# Minibinder variants against an AbiEi antitoxin domain protein

The target is a bacterial protein, the transcriptional regulator AbiEi antitoxin N-terminal domain-containing protein.

Target sequence: MRVATPERAFLEMLDELPAQESFHNVDMIAEGLRTLSPRRLKTLLAHCSSVKVKRLFFWFVDRHHHSWLKSVDKAEFDLGSGKRMLVKGGRLDPTYLITVRDDLNVPV

Starting binder: DRERIALRVSVIGDGGKKHNMLLILELSDDSYYVTKKPNLSDDVVEKVMKILRDFFKGKVKSISYERVSEPDNPFVRIRVKLN

Computed backbone of the complex, before any changes:
Amino acid sequence: MRVATPERAFLEMLDELPAQESFHNVDMIAEGLRTLSPRRLKTLLAHCSSVKVKRLFFWFVDRHHHSWLKSVDKAEFDLGSGKRMLVKGGRLDPTYLITVRDDLNVPV
Amino acid sequence: DRERIALRVSVIGDGGKKHNMLLILELSDDSYYVTKKPNLSDDVVEKVMKILRDFFKGKVKSISYERVSEPDNPFVRIRVKLN
Repeated sequence: MRVATPERAFLEMLDELPAQESFHNVDMIAEGLRTLSPRRLKTLLAHCSSVKVKRLFFWFVDRHHHSWLKSVDKAEFDLGSGKRMLVKGGRLDPTYLITVRDDLNVPV
Repeated sequence: DRERIALRVSVIGDGGKKHNMLLILELSDDSYYVTKKPNLSDDVVEKVMKILRDFFKGKVKSISYERVSEPDNPFVRIRVKLN
């Protein structure tokens, strides 16, 4: 069991993809993140050196349209360049240039 | 910081399904609230409450939950009142 702020805990969970965590499970958790702090998120993202984590963060949260997202502008952060092949056999997302699992619609 | 904490937990429901969860606890007065969670079945909620009771190690005065009926977004709210 790990104790952290919600913002930090979510970003740390993204670092576990794809080997130690599943896209389906992360997507269900992201759906429930209704009260994240834009200020804390921006601080954490500004100090995050992982292109993988930053691209995954925006890919997941774009799917759920949380109100706090309007205060987090992805253009302010270095999302790196080039494609990142995160998952074998996944589909390349054209917006974030990462491979993702296309089976996120599997019922819980 | 003690205003908001996150707990990463795994719970196995009565049907054998594994639930990996990120529990977000927000402190208000002497109580932590786990709010705006996905709609969870009673068996899973009970196991989550056991984990929360164990996490606070005897500091729990009471623990309860309620189902909040909002249009298109029903959820479970858990309250952990501390001594």

Every structure and outcome here is a computational prediction, and no binding was measured.

Variant 1. With A6L and F55Q, the design is predicted to bind worse than the starting binder, our running best. Binder A6, in the first strand, pairs its backbone with target A4 and rests against target P6, while F55 in the binder's helix covers target M1 and V3. Leucine may crowd the pairing and glutamine may suit that nonpolar patch poorly, but the variant has no reliable pose to check this against.

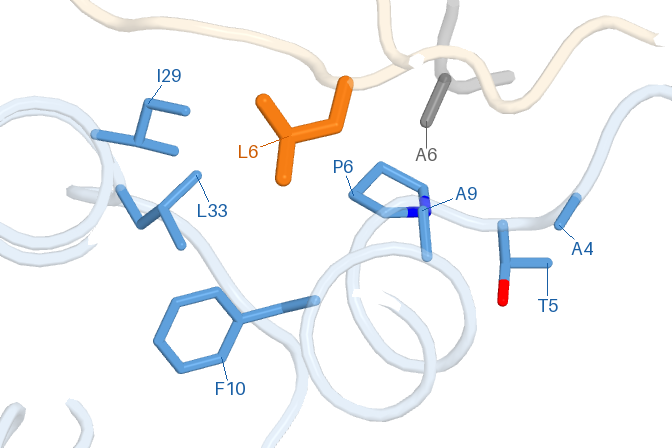
A6L near target A4, T5 and P6, with the old side chain gray, the new one orange and target residues blue. Throughout, dashed lines are the polar contacts of just the one model drawn; some don't hold up in repeat predictions, and the text doesn't count them.

Variant 2. N20K leaves predicted binding about the same. Binder N20, in the second strand, only grazes target E21, N25 and I29. Despite the acidic neighborhood, lysine finds no lasting partner, and the running best stands.

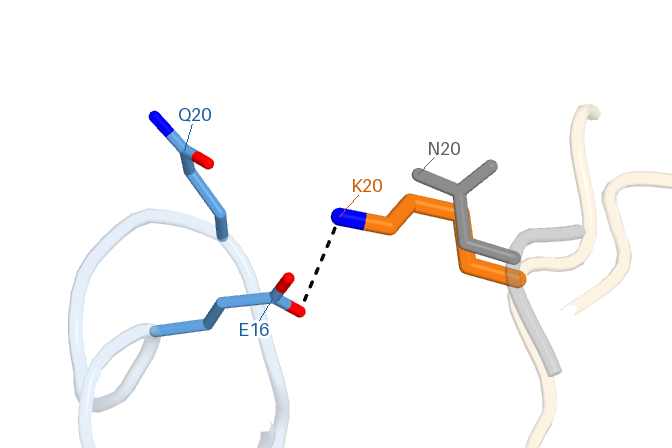
N20K near target E16 and Q20, with the old binder overlaid on the new pose.

Variant 3. L7I with L22Q is predicted to bind worse. Binder L7 lies against target M1 and V3, and binder L22 against target A9, F10 and I29. The variant's placement is uncertain. A polar amide on that hydrophobic surface is a plausible cost, though isoleucine's different branching could also matter.

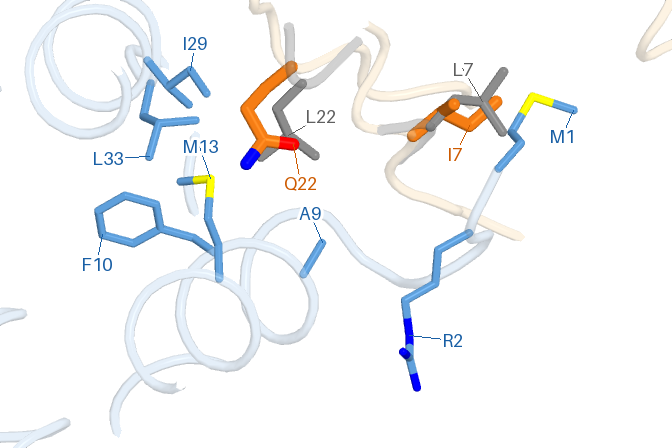
L22Q and L7I on the earlier pose, near target M1, A9, F10 and I29.

Variant 4. Pairing D1S with R8E gives a binder predicted to bind worse, with no dependable pose. Binder D1 forms a salt bridge with target R40. Binder R8 pairs its backbone with target R2, leans on M13 and forms salt bridges with E16 and E21. Neither replacement has the charge to keep those bridges.

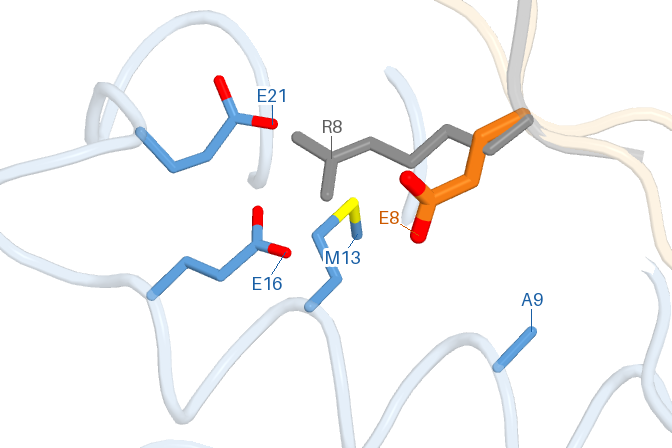
R8E on the earlier pose, near target M13, E16 and E21.

Variant 5. R8N plus N20D is predicted to bind worse. The binder gives up the arginine that engages target E16 and E21, and gains an acid at a position already brushing E21. Both changes plausibly work against this negative patch, although the model cannot place the variant with confidence.

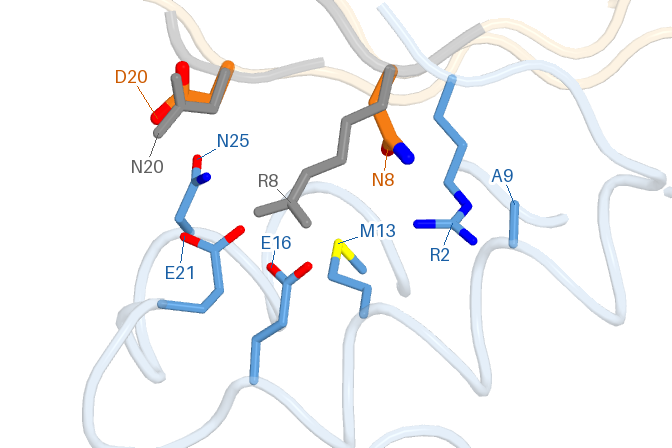
R8N and N20D on the earlier pose, near target E16, E21 and N25.

Variant 6. A6R and L7Y together are predicted to bind worse. Both enlarge side chains on the binder's pairing strand, where alanine meets target P6 and leucine meets target M1 and V3. No convincing complex emerges, perhaps because the added bulk keeps the backbones apart.

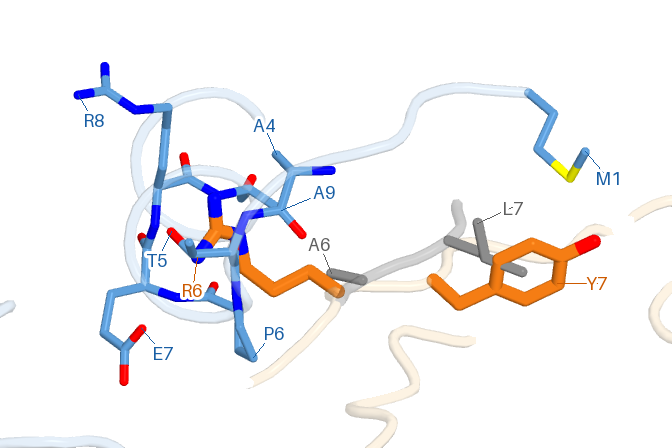
A6R and L7Y on the earlier pose, near target M1, A4 and P6.

Variant 7. On its own, R8E is predicted to bind worse, again without a settled pose. This reversal is therefore enough to do harm without D1S. The likely reason is that attraction to target E16 and E21 turns into repulsion.

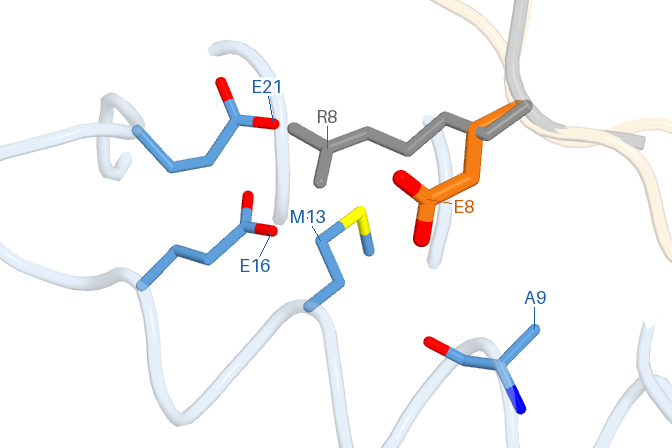
R8E on the earlier pose, beside target A9, M13, E16 and E21.

Variant 8. The combination of A6V and I24R is predicted to bind worse. Binder A6 and I24, from separate strands, both touch the ring of target P6. A branched side chain at one and a long charged one at the other could each spoil that fit, and the pose is too uncertain to say which does.

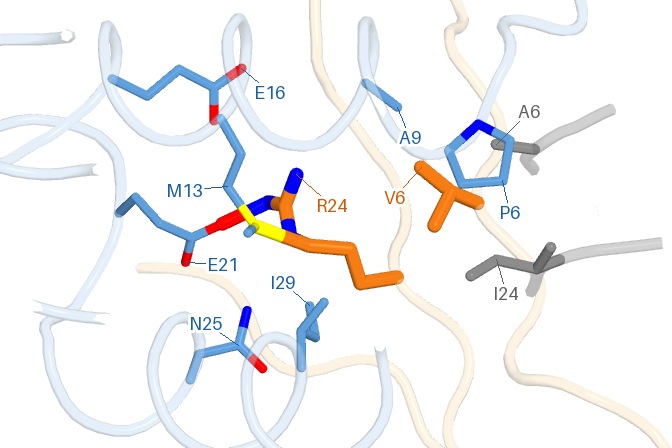
A6V and I24R near target P6, A9, M13 and I29.

Variant 9. A6S with F55L is predicted to bind worse, modest as both mutations look. Serine brings a hydroxyl to where alanine meets target P6, and leucine offers target M1 and V3 less surface than phenylalanine. Either might explain why no reliable pose is found.

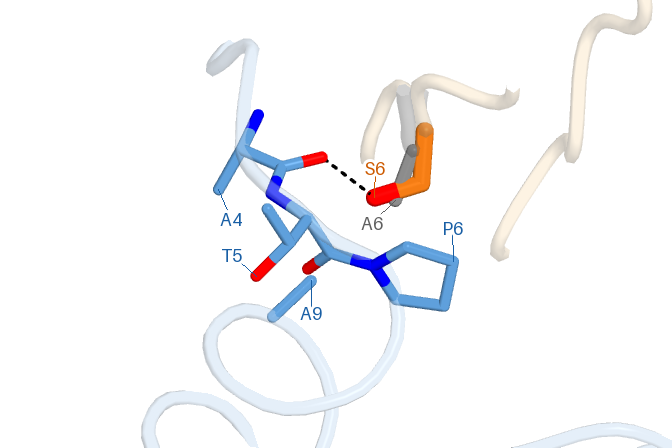
A6S near target A4, T5, P6 and A9.

Variant 10. Carrying A6I and L7F, the binder is predicted to bind worse and has no well-defined placement. Both residues stay hydrophobic, which suggests that shape matters where this strand runs along target M1, V3, A4 and P6.

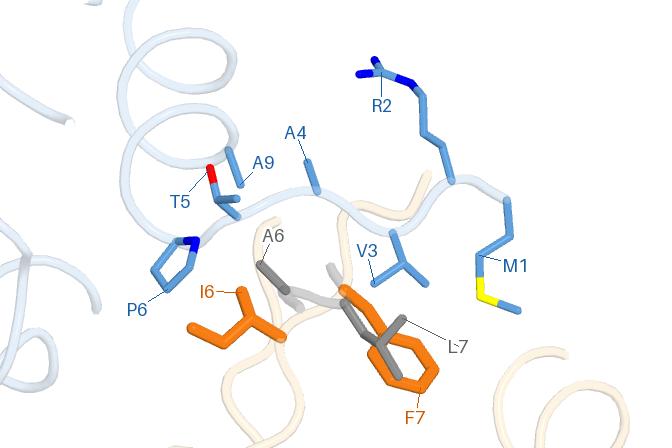
A6I and L7F near target M1, V3, A4 and P6.

Variant 11. N20R with I24V is predicted to bind better. Where asparagine made only glancing contact, binder R20 forms salt bridges with target E16 and E21 and a hydrogen bond to N25 that involves backbone. Binder V24 keeps isoleucine's contact with target P6. Arginine's broad guanidinium group may make links that lysine did not, though its effect is not separated from valine's. Both mutations enter the running best.

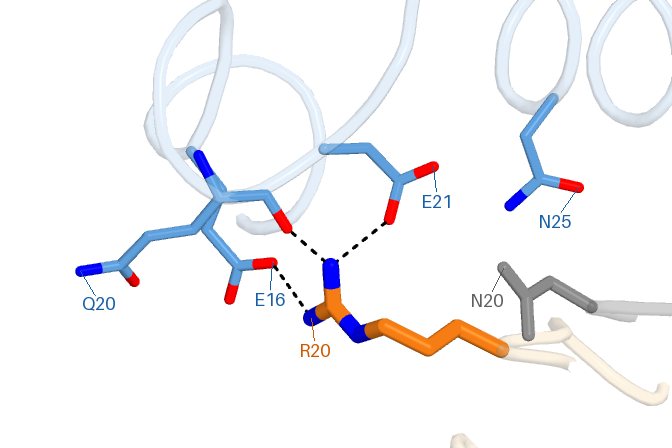
N20R near target E16, Q20, E21 and N25.

Variant 12. Adding I5V and K37Y, both in binder loops, yields a design predicted to bind better. The contacts do not explain why. V5 only skims target V3 and A4, as isoleucine did, and now P6 too. Y37 trades lysine's salt bridge with target E31 for a faint touch on I29, and binder F55 loses its packing against target M1. Both mutations are carried forward.

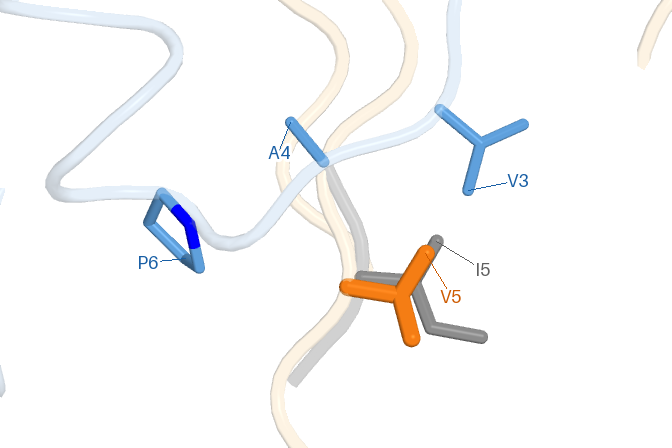
I5V near target V3, A4 and P6.

Variant 13. R20H is predicted to bind much worse than the running best. Binder R20's hydrogen bond to target N25 disappears, and histidine hardly reaches target E21. Shorter and mostly neutral, it is probably a poor substitute beside this acidic patch.

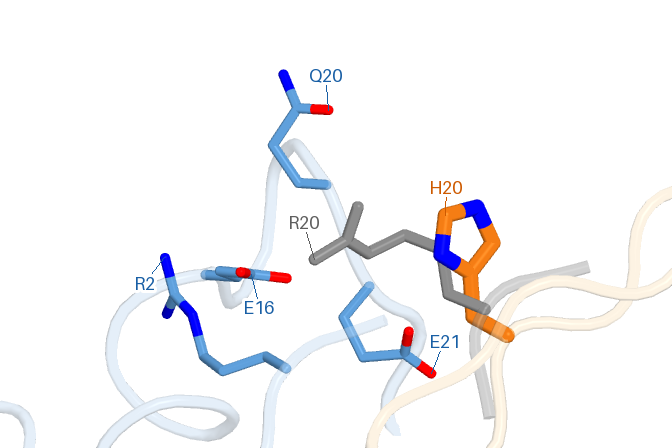
R20H near target E16, Q20 and E21.

Variant 14. L7K with K36E is predicted to bind far worse, with no trustworthy pose. Binder K36, in the fourth strand, sits near the like charge of target R34, so glutamate there looks sensible on paper. Any benefit may be swamped by putting a charge where binder L7 covers target M1 and V3, but the mutations are not tested apart.

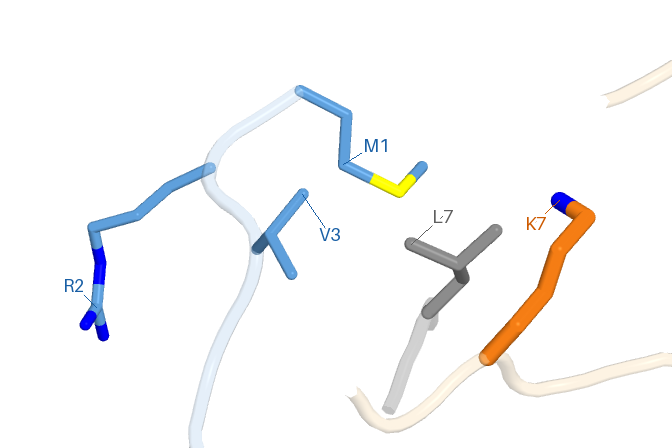
L7K near target M1, R2 and V3.

Variant 15. The single mutation P38Q is predicted to bind much better. Proline in this binder loop scarcely meets target M28, whereas glutamine packs against it, and neighboring binder Y37 now settles onto target G32 and R34. Removing proline's backbone constraint may let the loop fit more closely. This becomes the running best.

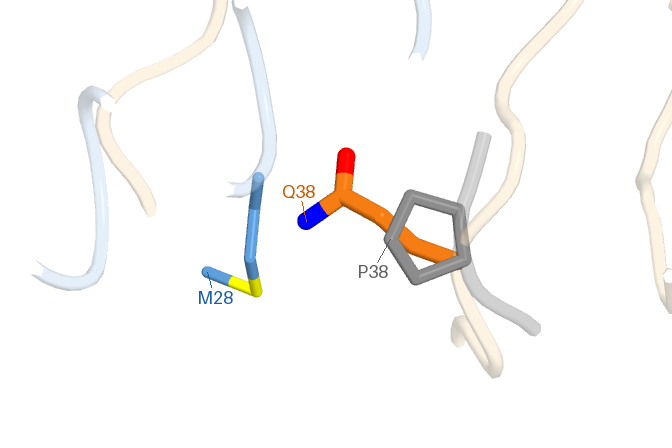
P38Q beside target M28, with the old binder overlaid on the new pose.

Variant 16. With V24F, the design is predicted to bind much worse. Phenylalanine keeps valine's contact with target P6 and also reaches I29 and L33, but binder N73 loses its hydrogen bond to target R34. The ring may be too large for the site, gaining local contact at the expense of the fit elsewhere.

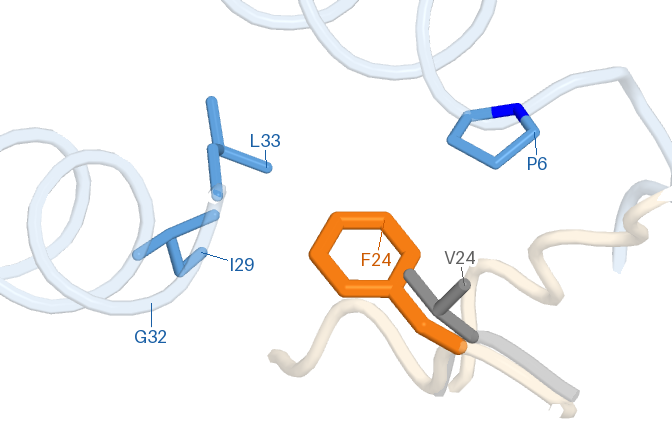
V24F near target P6, I29, G32 and L33.

Variant 17. R20K and Y37V together are predicted to bind far worse. Binder K20 forms a salt bridge with target E16 but lacks arginine's links to E21 and N25, and V37 gives up tyrosine's packing on target G32 and R34. Farther away, binder E3 and R4 lose their packing on target T5 and hydrogen bond to T35, respectively. Target E31 gains a salt bridge from binder K36 and a hydrogen bond from N73, but also comes near the like charge of binder E70. The interface appears to shift, and neither mutation can be singled out.

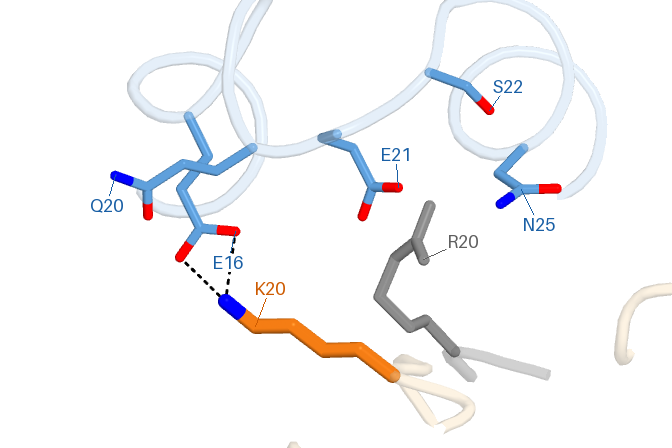
R20K near target E16, E21 and N25.

Variant 18. S69T with N73K is predicted to bind about as well as the running best. Binder loop position 69 makes no lasting target contact either way. K73 exchanges asparagine's hydrogen bond to target R34 for packing and a salt bridge with E31, and binder D1 gains a hydrogen bond to target S37. The trade seems even, and neither mutation is kept.

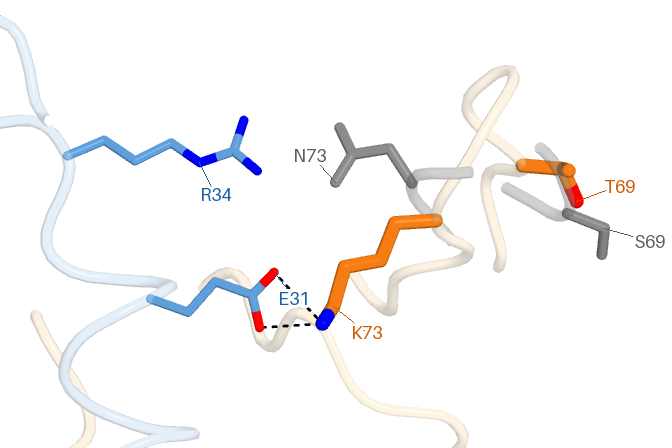
N73K and S69T, with target E31 and R34.

The best design overall is variant 15, carrying I5V, N20R, I24V, K37Y and P38Q. It has a confidently modelled interface and is predicted to bind much better than the starting binder.

Final binder: DRERVALRVSVIGDGGKKHRMLLVLELSDDSYYVTKYQNLSDDVVEKVMKILRDFFKGKVKSISYERVSEPDNPFVRIRVKLN

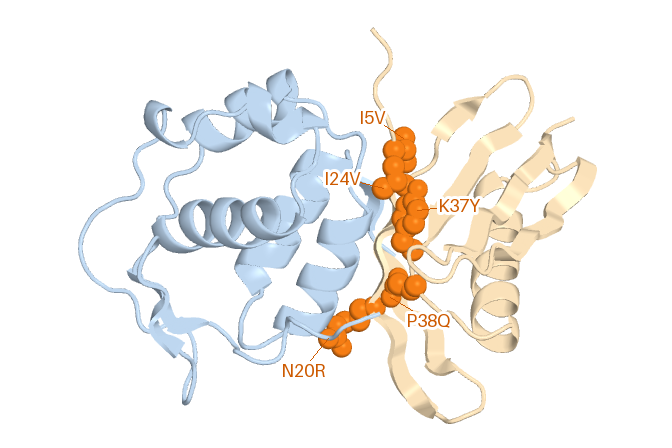
The final complex, with the target pale blue, the binder pale orange and side chains that differ from the start as orange spheres.

The predictions favor a binder strand that pairs with target R2 and A4, with alanine at position 6 and leucine at 7, supported by V9 and F55 on target M1. Every variant altering position 6 or 7 fares worse, though always with a second mutation present. Binder L22 supplies a hydrophobic side chain for target A9, M13 and I29, and position 24 suits valine or isoleucine against target P6.

The acidic patch at target E16 and E21 favors arginine at binder positions 8 and 20. Nearer the edge, binder R4 engages target E7 and T35, and binder E26 also hydrogen-bonds to T35. In the binder loop, the models favor tyrosine at 37 on target G32 and R34, and glutamine at 38 on target M28.

The clearest things to avoid are glutamate at binder position 8, histidine at 20, phenylalanine at 24 and proline at 38. Bulk on the pairing strand and polar groups on the nonpolar patches also look unfavorable, on less direct evidence.